The target is an SgcJ/EcaC family oxidoreductase from Streptomycetaceae.

Target sequence: MNSVNSTAETQIRGLWDAMRSAWATGDAEAFAAVFTENCDFTTVRGERMRGRSDISESHGRLFRSTYRSTRLDTVIRSIRYLCPDLATVIVESTVTAFDGAALVGTHALAVVERTTVSGTETWQITAFHNMVPIRMPAP

Starting binder sequence: GLSPAQERRLSTAERLLDEAIDSYNRVSNDGDASDDERRDAKSGLEMMIFILPQARLDAEAEA

Here is the predicted structure of the unmutated complex.
């Protein structure tokens, strides 16, 4: 028996799979498509943006510049359901140059929601807060 | 004392910053560069200015 959580988990993980694929091809519209139209997005630099268009434009600029020859690797650490249609996701990511050098590691808290789009229930990210953890030298 | 992998990571980040600086200077000196080209170069440079210090801190924590 496949539970609702099993299907939902697959769909939620699929959001990050789509994000990684879009990053690999520099496709800013595909990258932004995993977010809701009115998503609240905070970048690793603390810049706040609102909505799919802002997310697409900002990442497009990076895909054409610094991120041109990079890949995104992601590890979902937890998915916690607040209710059947709403979950938080803790994810850790690495942006890696094609030569294998890890450029930056990030932590994110995402809020994902299940909505009905054209008669189909789908999950999308409605809030995304990215950050770089501070590393302290060993005493 | 950085490991060879840590040295490669830092050298790659430094090279990408140099490339971002070169791109930014090129569009800044080109009176015909479009607004989009200028925004792309600026965004890339700002990201690398953010990334390189983080790469150095990570390398120090791993050493």
């Amino acid at each position: 028996m496949n539970s609702v959580n099993s299907t939902a988990e697959t769909q939620i993980r699929g959001l990050w799979d789509a994000m990684r694929s879009a990053w690999a091809t520099g496709d800013a519209e595909a990258f932004a498509a995993v977010f809701t139209e009115n998503c609240d997005f905070t970048t690793v630099r603390g810049e706040r943006m609102r909505g799919r268009s802002d997310i697409s434009e900002s990442h497009g600029r990076l895909f054409r510049s610094t991120y041109r020859s990079t890949r995104l690797d992601t590890v979902i650490r937890s998915i916690r359901y607040l209710c059947p249609d709403l979950a938080t996701v803790i994810v850790e990511s690495t942006v890696t140059a094609f030569d294998g050098a890890a450029l930056v590691g990030t932590h994110a808290l995402a809020v994902v929601e299940r909505t009905t789009v054209s008669g189909t229930e789908t999950w999308q990210i409605t809030a995304f807060h990215n950050m770089v953890p501070i590393r302290m030298p060993a005493p | 004392g950085l490991s060879p992998a840590q040295e490669r990571r830092l050298s790659t980040a430094e090279r990408l910053l140099d490339e971002a600086i070169d791109s930014y200077n090129r569009v800044s000196n080109d009176g015909d560069a479009s607004d989009d080209e200028r925004r792309d170069a600026k965004s890339g440079l700002e990201m690398m200015i953010f990334i390189l210090p983080q790469a150095r801190l990570d390398a120090e924590a791993e050493a």

All structures and effects described here come from computation, not from experiment.

Affinity for the target following Asp40→His/Asp58→Ile, with the starting design as the template, is predicted to fall sharply. In the template, these aspartates on the binder's second helix form salt bridges with target Arg64 and Arg135, respectively. The variant cannot be placed reliably. Losing the negative charges is a plausible cause, though the two effects cannot be separated.

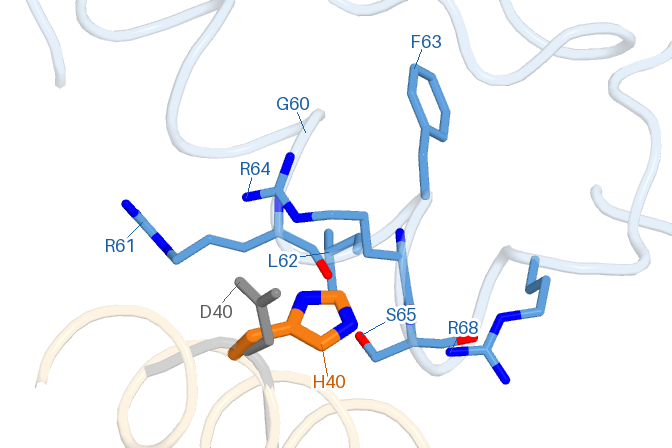
Asp40→His, overlaid on the template's pose near target Arg61, Arg64 and Ser65, with the old side chain gray, the new one orange and target residues blue. These views use one predicted model apiece and draw its polar contacts as dashes; only those that persist from model to model count as bonds in the text.

Predicted binding under Thr12→Tyr/Gln54→Phe is severely impaired. Binder Thr12, on the first helix, hydrogen-bonds to target Asp99 and touches Ala101, while binder Gln54, on the second, rests against target Val132. No dependable complex emerges, perhaps because one or both aromatic rings are too bulky.

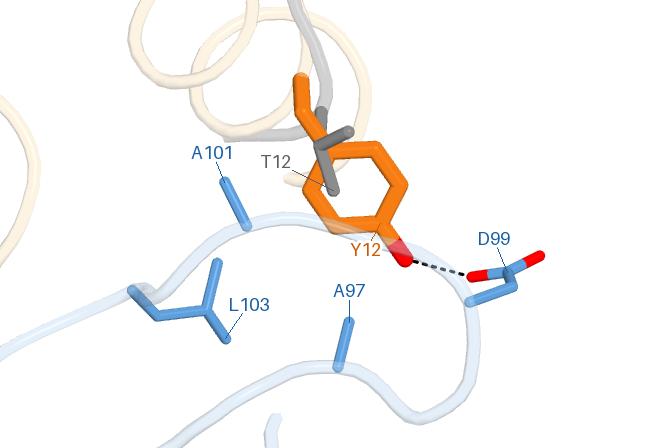
Thr12→Tyr among target Ala97, Asp99, Ala101 and Leu103.

With Arg39→Asn/Asp40→Asn installed, the design is expected to be a far inferior binder. Binder Arg39 only grazes target Arg61, whereas binder Asp40 pairs with target Arg64. The variant's placement is uncertain, but a neutral amide could not keep that salt bridge.

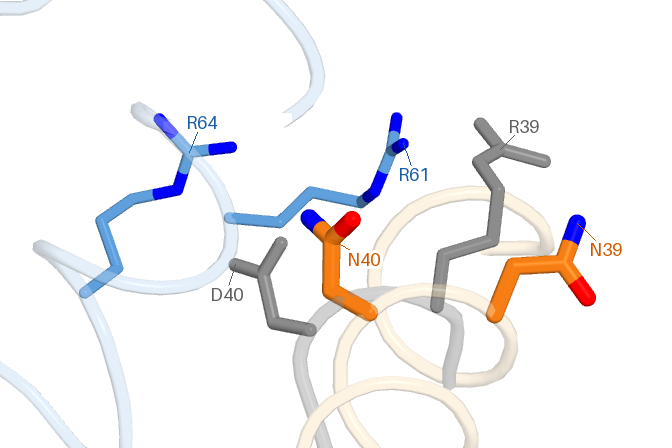
Arg39→Asn/Asp40→Asn, overlaid on the template's pose beside target Arg61 and Arg64.

Following Arg9→Glu, computed affinity drops far below the template's. Arg9, on the binder's first helix, lies against target Ala102 and hydrogen-bonds to its backbone. Glutamate is shorter and cannot take over as a hydrogen-bond donor, which may be why no convincing binding mode is found.

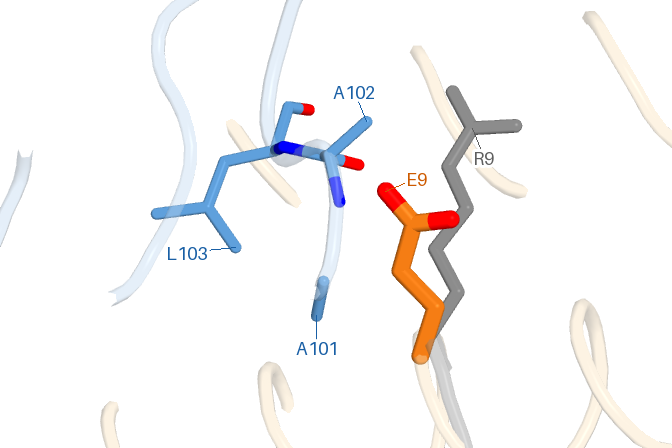
Arg9→Glu, overlaid on the template's pose beside target Ala101, Ala102 and Leu103.

Modelled binding under Ser43→Gln is greatly impaired. The serine, on the binder's second helix, touches and hydrogen-bonds to target Arg61. Glutamine can also form hydrogen bonds, so its extra length is the likelier problem, although there is no reliable structure to confirm this.

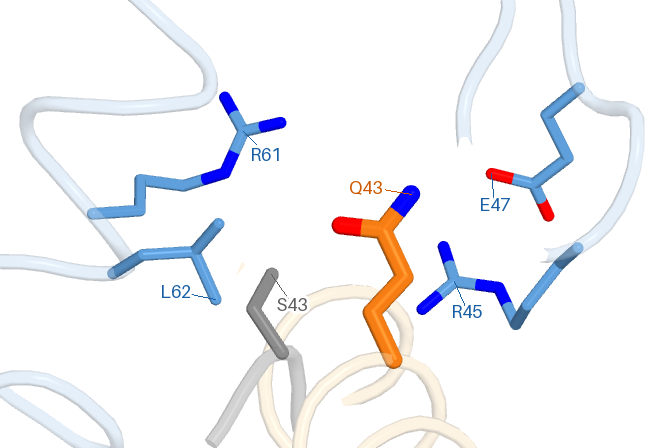
Ser43→Gln with target Arg45, Glu47, Arg61 and Leu62.

With Glu46→Leu/Phe50→Arg installed, the binder is predicted to be much weaker. On its second helix, Glu46 forms a salt bridge with target Arg45, and the Phe50 ring sits against target Val44, Arg45 and Val132. The variant has no well-defined position. Removing an acid and adding a positive charge near an arginine and two valines probably suits this patch poorly.

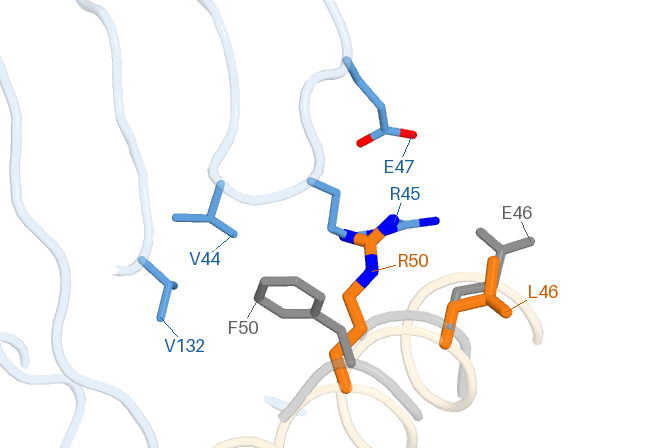
Glu46→Leu/Phe50→Arg, overlaid on the template's pose with target Val44, Arg45, Glu47 and Val132.

Following Ser43→Ala, predicted affinity increases over the template's. Alanine gives up the hydrogen bond to target Arg61 but stays in contact with it. Binder Arg8 now touches target Ala101, and binder Arg39 comes near the similarly charged target Arg61. A small side chain seems to matter more here than the hydrogen bond, and alanine also favors helices. This variant becomes the template.

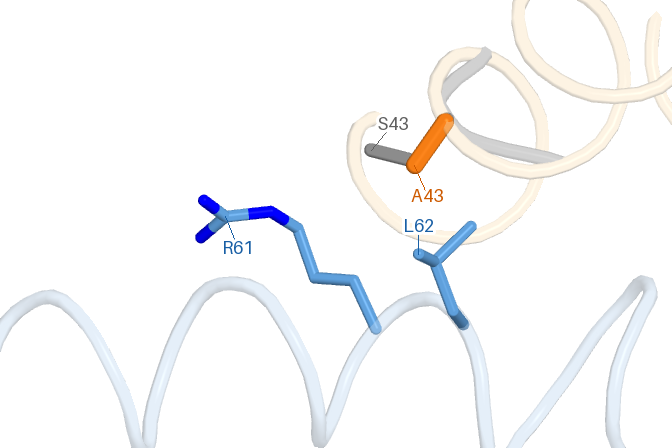
Ser43→Ala beside target Arg61 and Leu62.

Binding under Ala43→Tyr is predicted to be strongly impaired. Tyrosine reaches target Glu47, Ser58 and Leu62 as well as Arg61, and hydrogen-bonds to Glu47. Despite some gains elsewhere, binder Asp40 loses its backbone hydrogen bond with target Ser65, and binder Ile51 leaves target Val104. The ring appears to win local contacts at the expense of the wider fit.

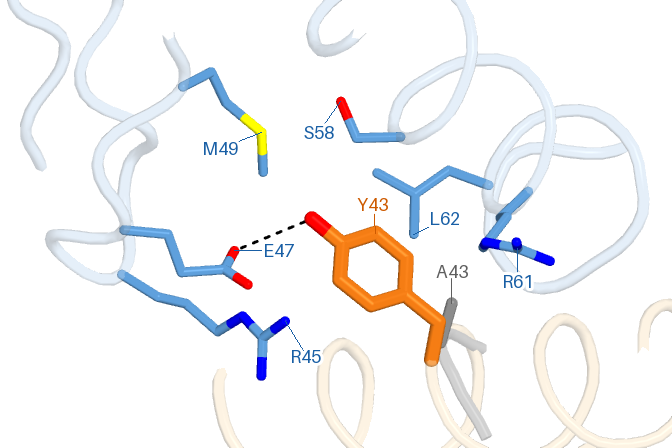
Ala43→Tyr among target residues including Glu47, Ser58, Arg61 and Leu62.

With Arg39→Tyr/Phe50→Gln installed, the design is expected to bind far less well. This step removes a positive charge near target Arg61, but also the ring covering target Val44, Arg45 and Val132, and it yields no trustworthy complex. Lost hydrophobic packing is a reasonable suspect, though the tyrosine may contribute.

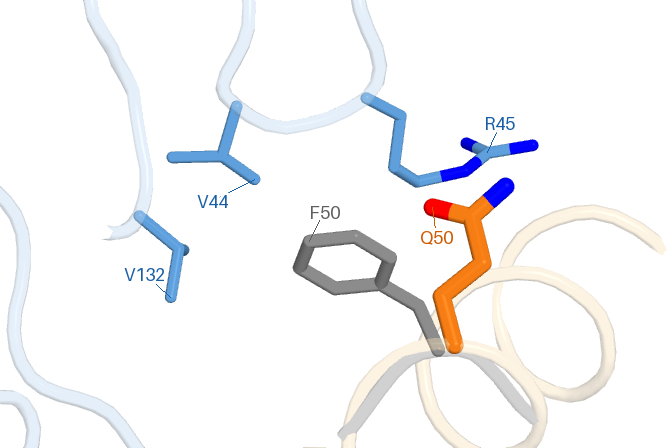
Phe50→Gln, overlaid on the template's pose with target Val44, Arg45 and Val132.

Computed affinity following Arg39→Glu/Glu46→Leu decreases steeply. An acid at binder position 39 could in principle attract target Arg61, while leucine at 46 forfeits the salt bridge to target Arg45. With no credible arrangement of the two chains, neither mutation can be singled out.

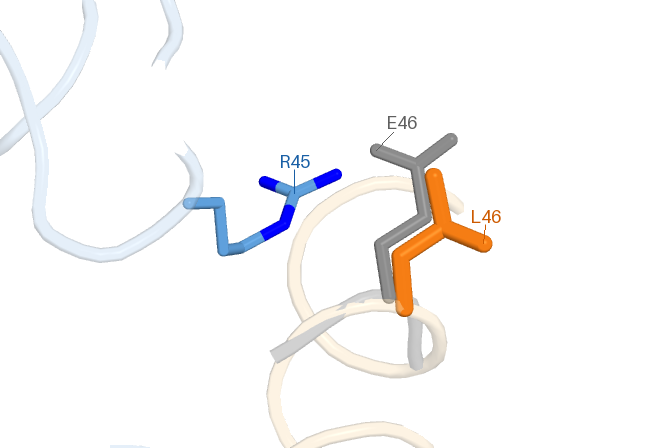
Glu46→Leu, overlaid on the template's pose beside target Arg45.

Predicted binding under Asp40→Asn alone is heavily impaired. Asparagine keeps the contact with target Arg61 and the backbone hydrogen bond with Ser65, but loses both the packing and the salt bridge with Arg64. Since the two side chains are nearly the same shape, the comparison points to charge.

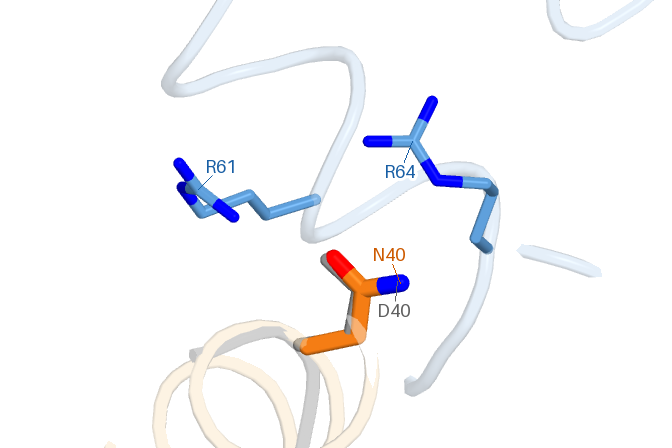
Asp40→Asn with target Arg61 and Arg64.

With Asp40→Glu installed, the binder is modelled as far inferior to the template. The salt bridge to target Arg64 survives, but the contacts with target Arg61 and Ser65 disappear, and binder Ile51 parts from target Val104. Charge alone is apparently not enough, and aspartate's shorter reach seems to matter too.

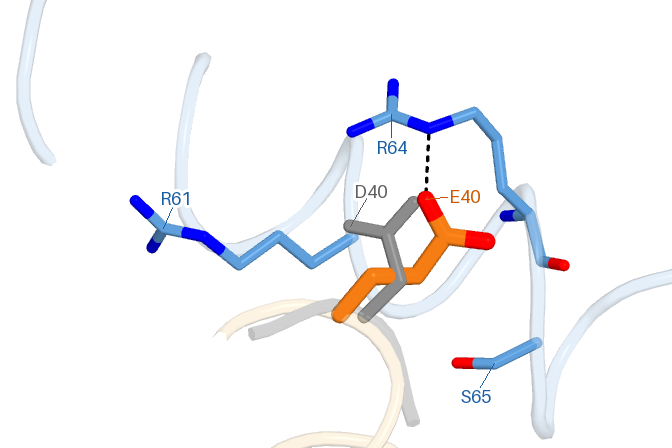
Asp40→Glu with target Arg61, Arg64 and Ser65.

Affinity following Arg39→Lys is predicted to increase. Lysine still puts a positive charge near target Arg61, but now also rests against it, and binder Asp36 and Asp40 both gain salt bridges to that arginine. The slimmer side chain may let Arg61 settle between these acids. Lys39 joins Ala43 in the template.

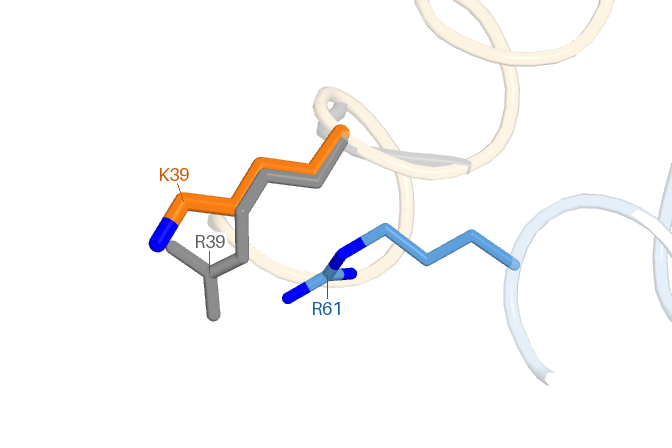
Arg39→Lys beside target Arg61.

Computed binding under Arg9→Gln is impaired. In this template, binder Arg9 hydrogen-bonds to the backbone of target Ala102 and Leu103. Glutamine still touches Ala102 but makes neither bond, and binder Glu62 loses its packing against target Arg135. The penalty is milder than with glutamate, and both results suggest that this site prefers a long hydrogen-bond donor.

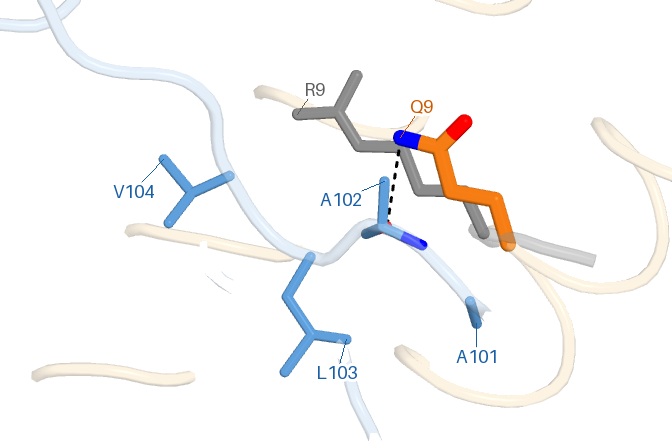
Arg9→Gln with target Ala101, Ala102, Leu103 and Val104.

With Ile21→Glu/Glu46→Asp installed, the design is predicted to be a superior binder. Position 21, on the binder's first helix, has no consistent target contact before or after. The shorter Asp46 loses the salt bridge to target Arg45 and only brushes it, but no longer lies close to target Glu47. Reduced repulsion between acids may help, although neither mutation is tested alone. Both enter the template.

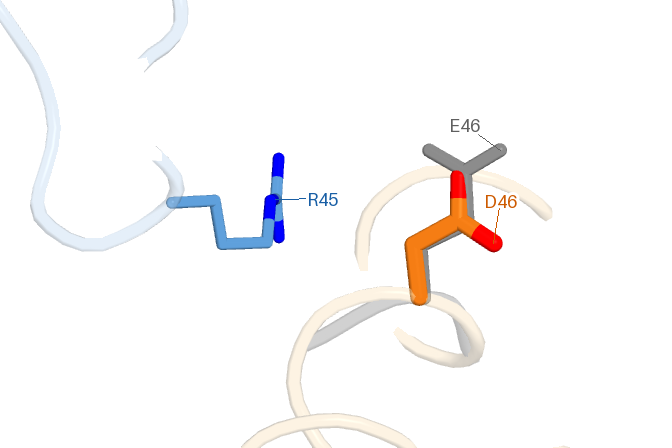
Glu46→Asp beside target Arg45.

Following Arg56→Glu, modelled affinity falls far below the template's. Arg56, on the binder's second helix, has no lasting contact with the target, yet the variant cannot be placed with confidence. The contacts do not explain this result.

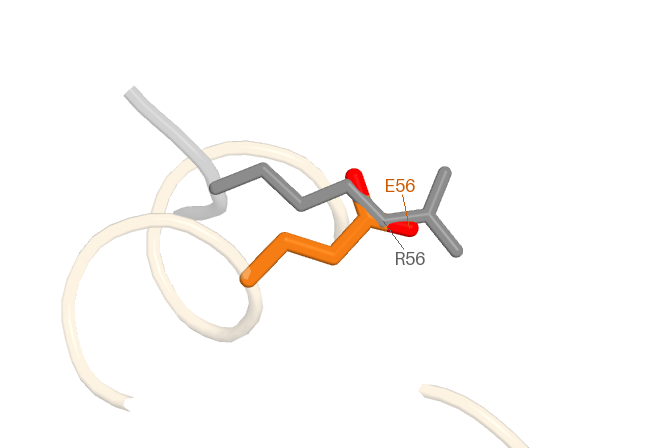
Arg56→Glu, with no target residue close enough to be drawn.

The best design carries Ile21→Glu/Arg39→Lys/Ser43→Ala/Glu46→Asp. It has a confidently modelled interface and is predicted to bind far better than the starting design.

Final binder sequence: GLSPAQERRLSTAERLLDEAEDSYNRVSNDGDASDDERKDAKAGLDMMIFILPQARLDAEAEA

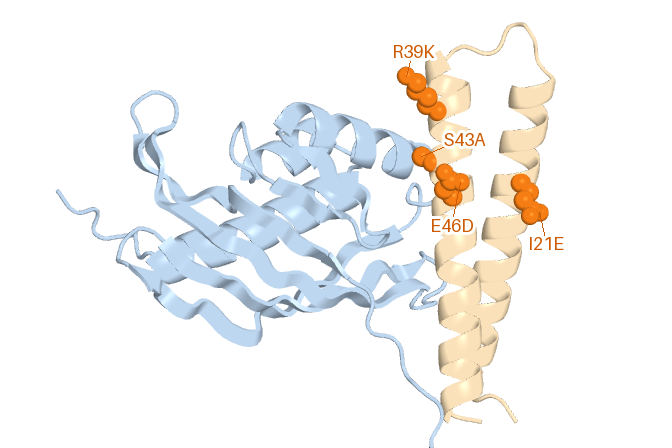
The final complex, with the target pale blue, the binder pale orange and the side chains changed from the start as orange spheres.

The predictions favor a binder that meets this target's arginines with well-placed acids and covers its nonpolar patches. Around target Arg61 and Arg64, they favor aspartate specifically at binder position 40, supported by Asp36, with lysine at 39 and a small alanine at 43. On the first helix, they favor arginine at 9 to bond with the target backbone, while binder Thr12 and Arg15 engage target Asp99.

Nonpolar contact in the model comes from binder Met47 against target Leu62 and Tyr67, binder Phe50 against target Val44 and Val132, and binder Leu16 and Ile51 against target Leu103, though no step isolates their contributions. Binder position 46 accepts a short acid, at least alongside Glu21, so its salt bridge appears dispensable.

The predictions argue against larger side chains at binder position 43, a neutral or longer residue at 40, glutamate or glutamine at 9, and charge reversal at 56. Less certainly, because the mutations come in pairs, they also disfavor leucine at 46 and polar replacements for Phe50.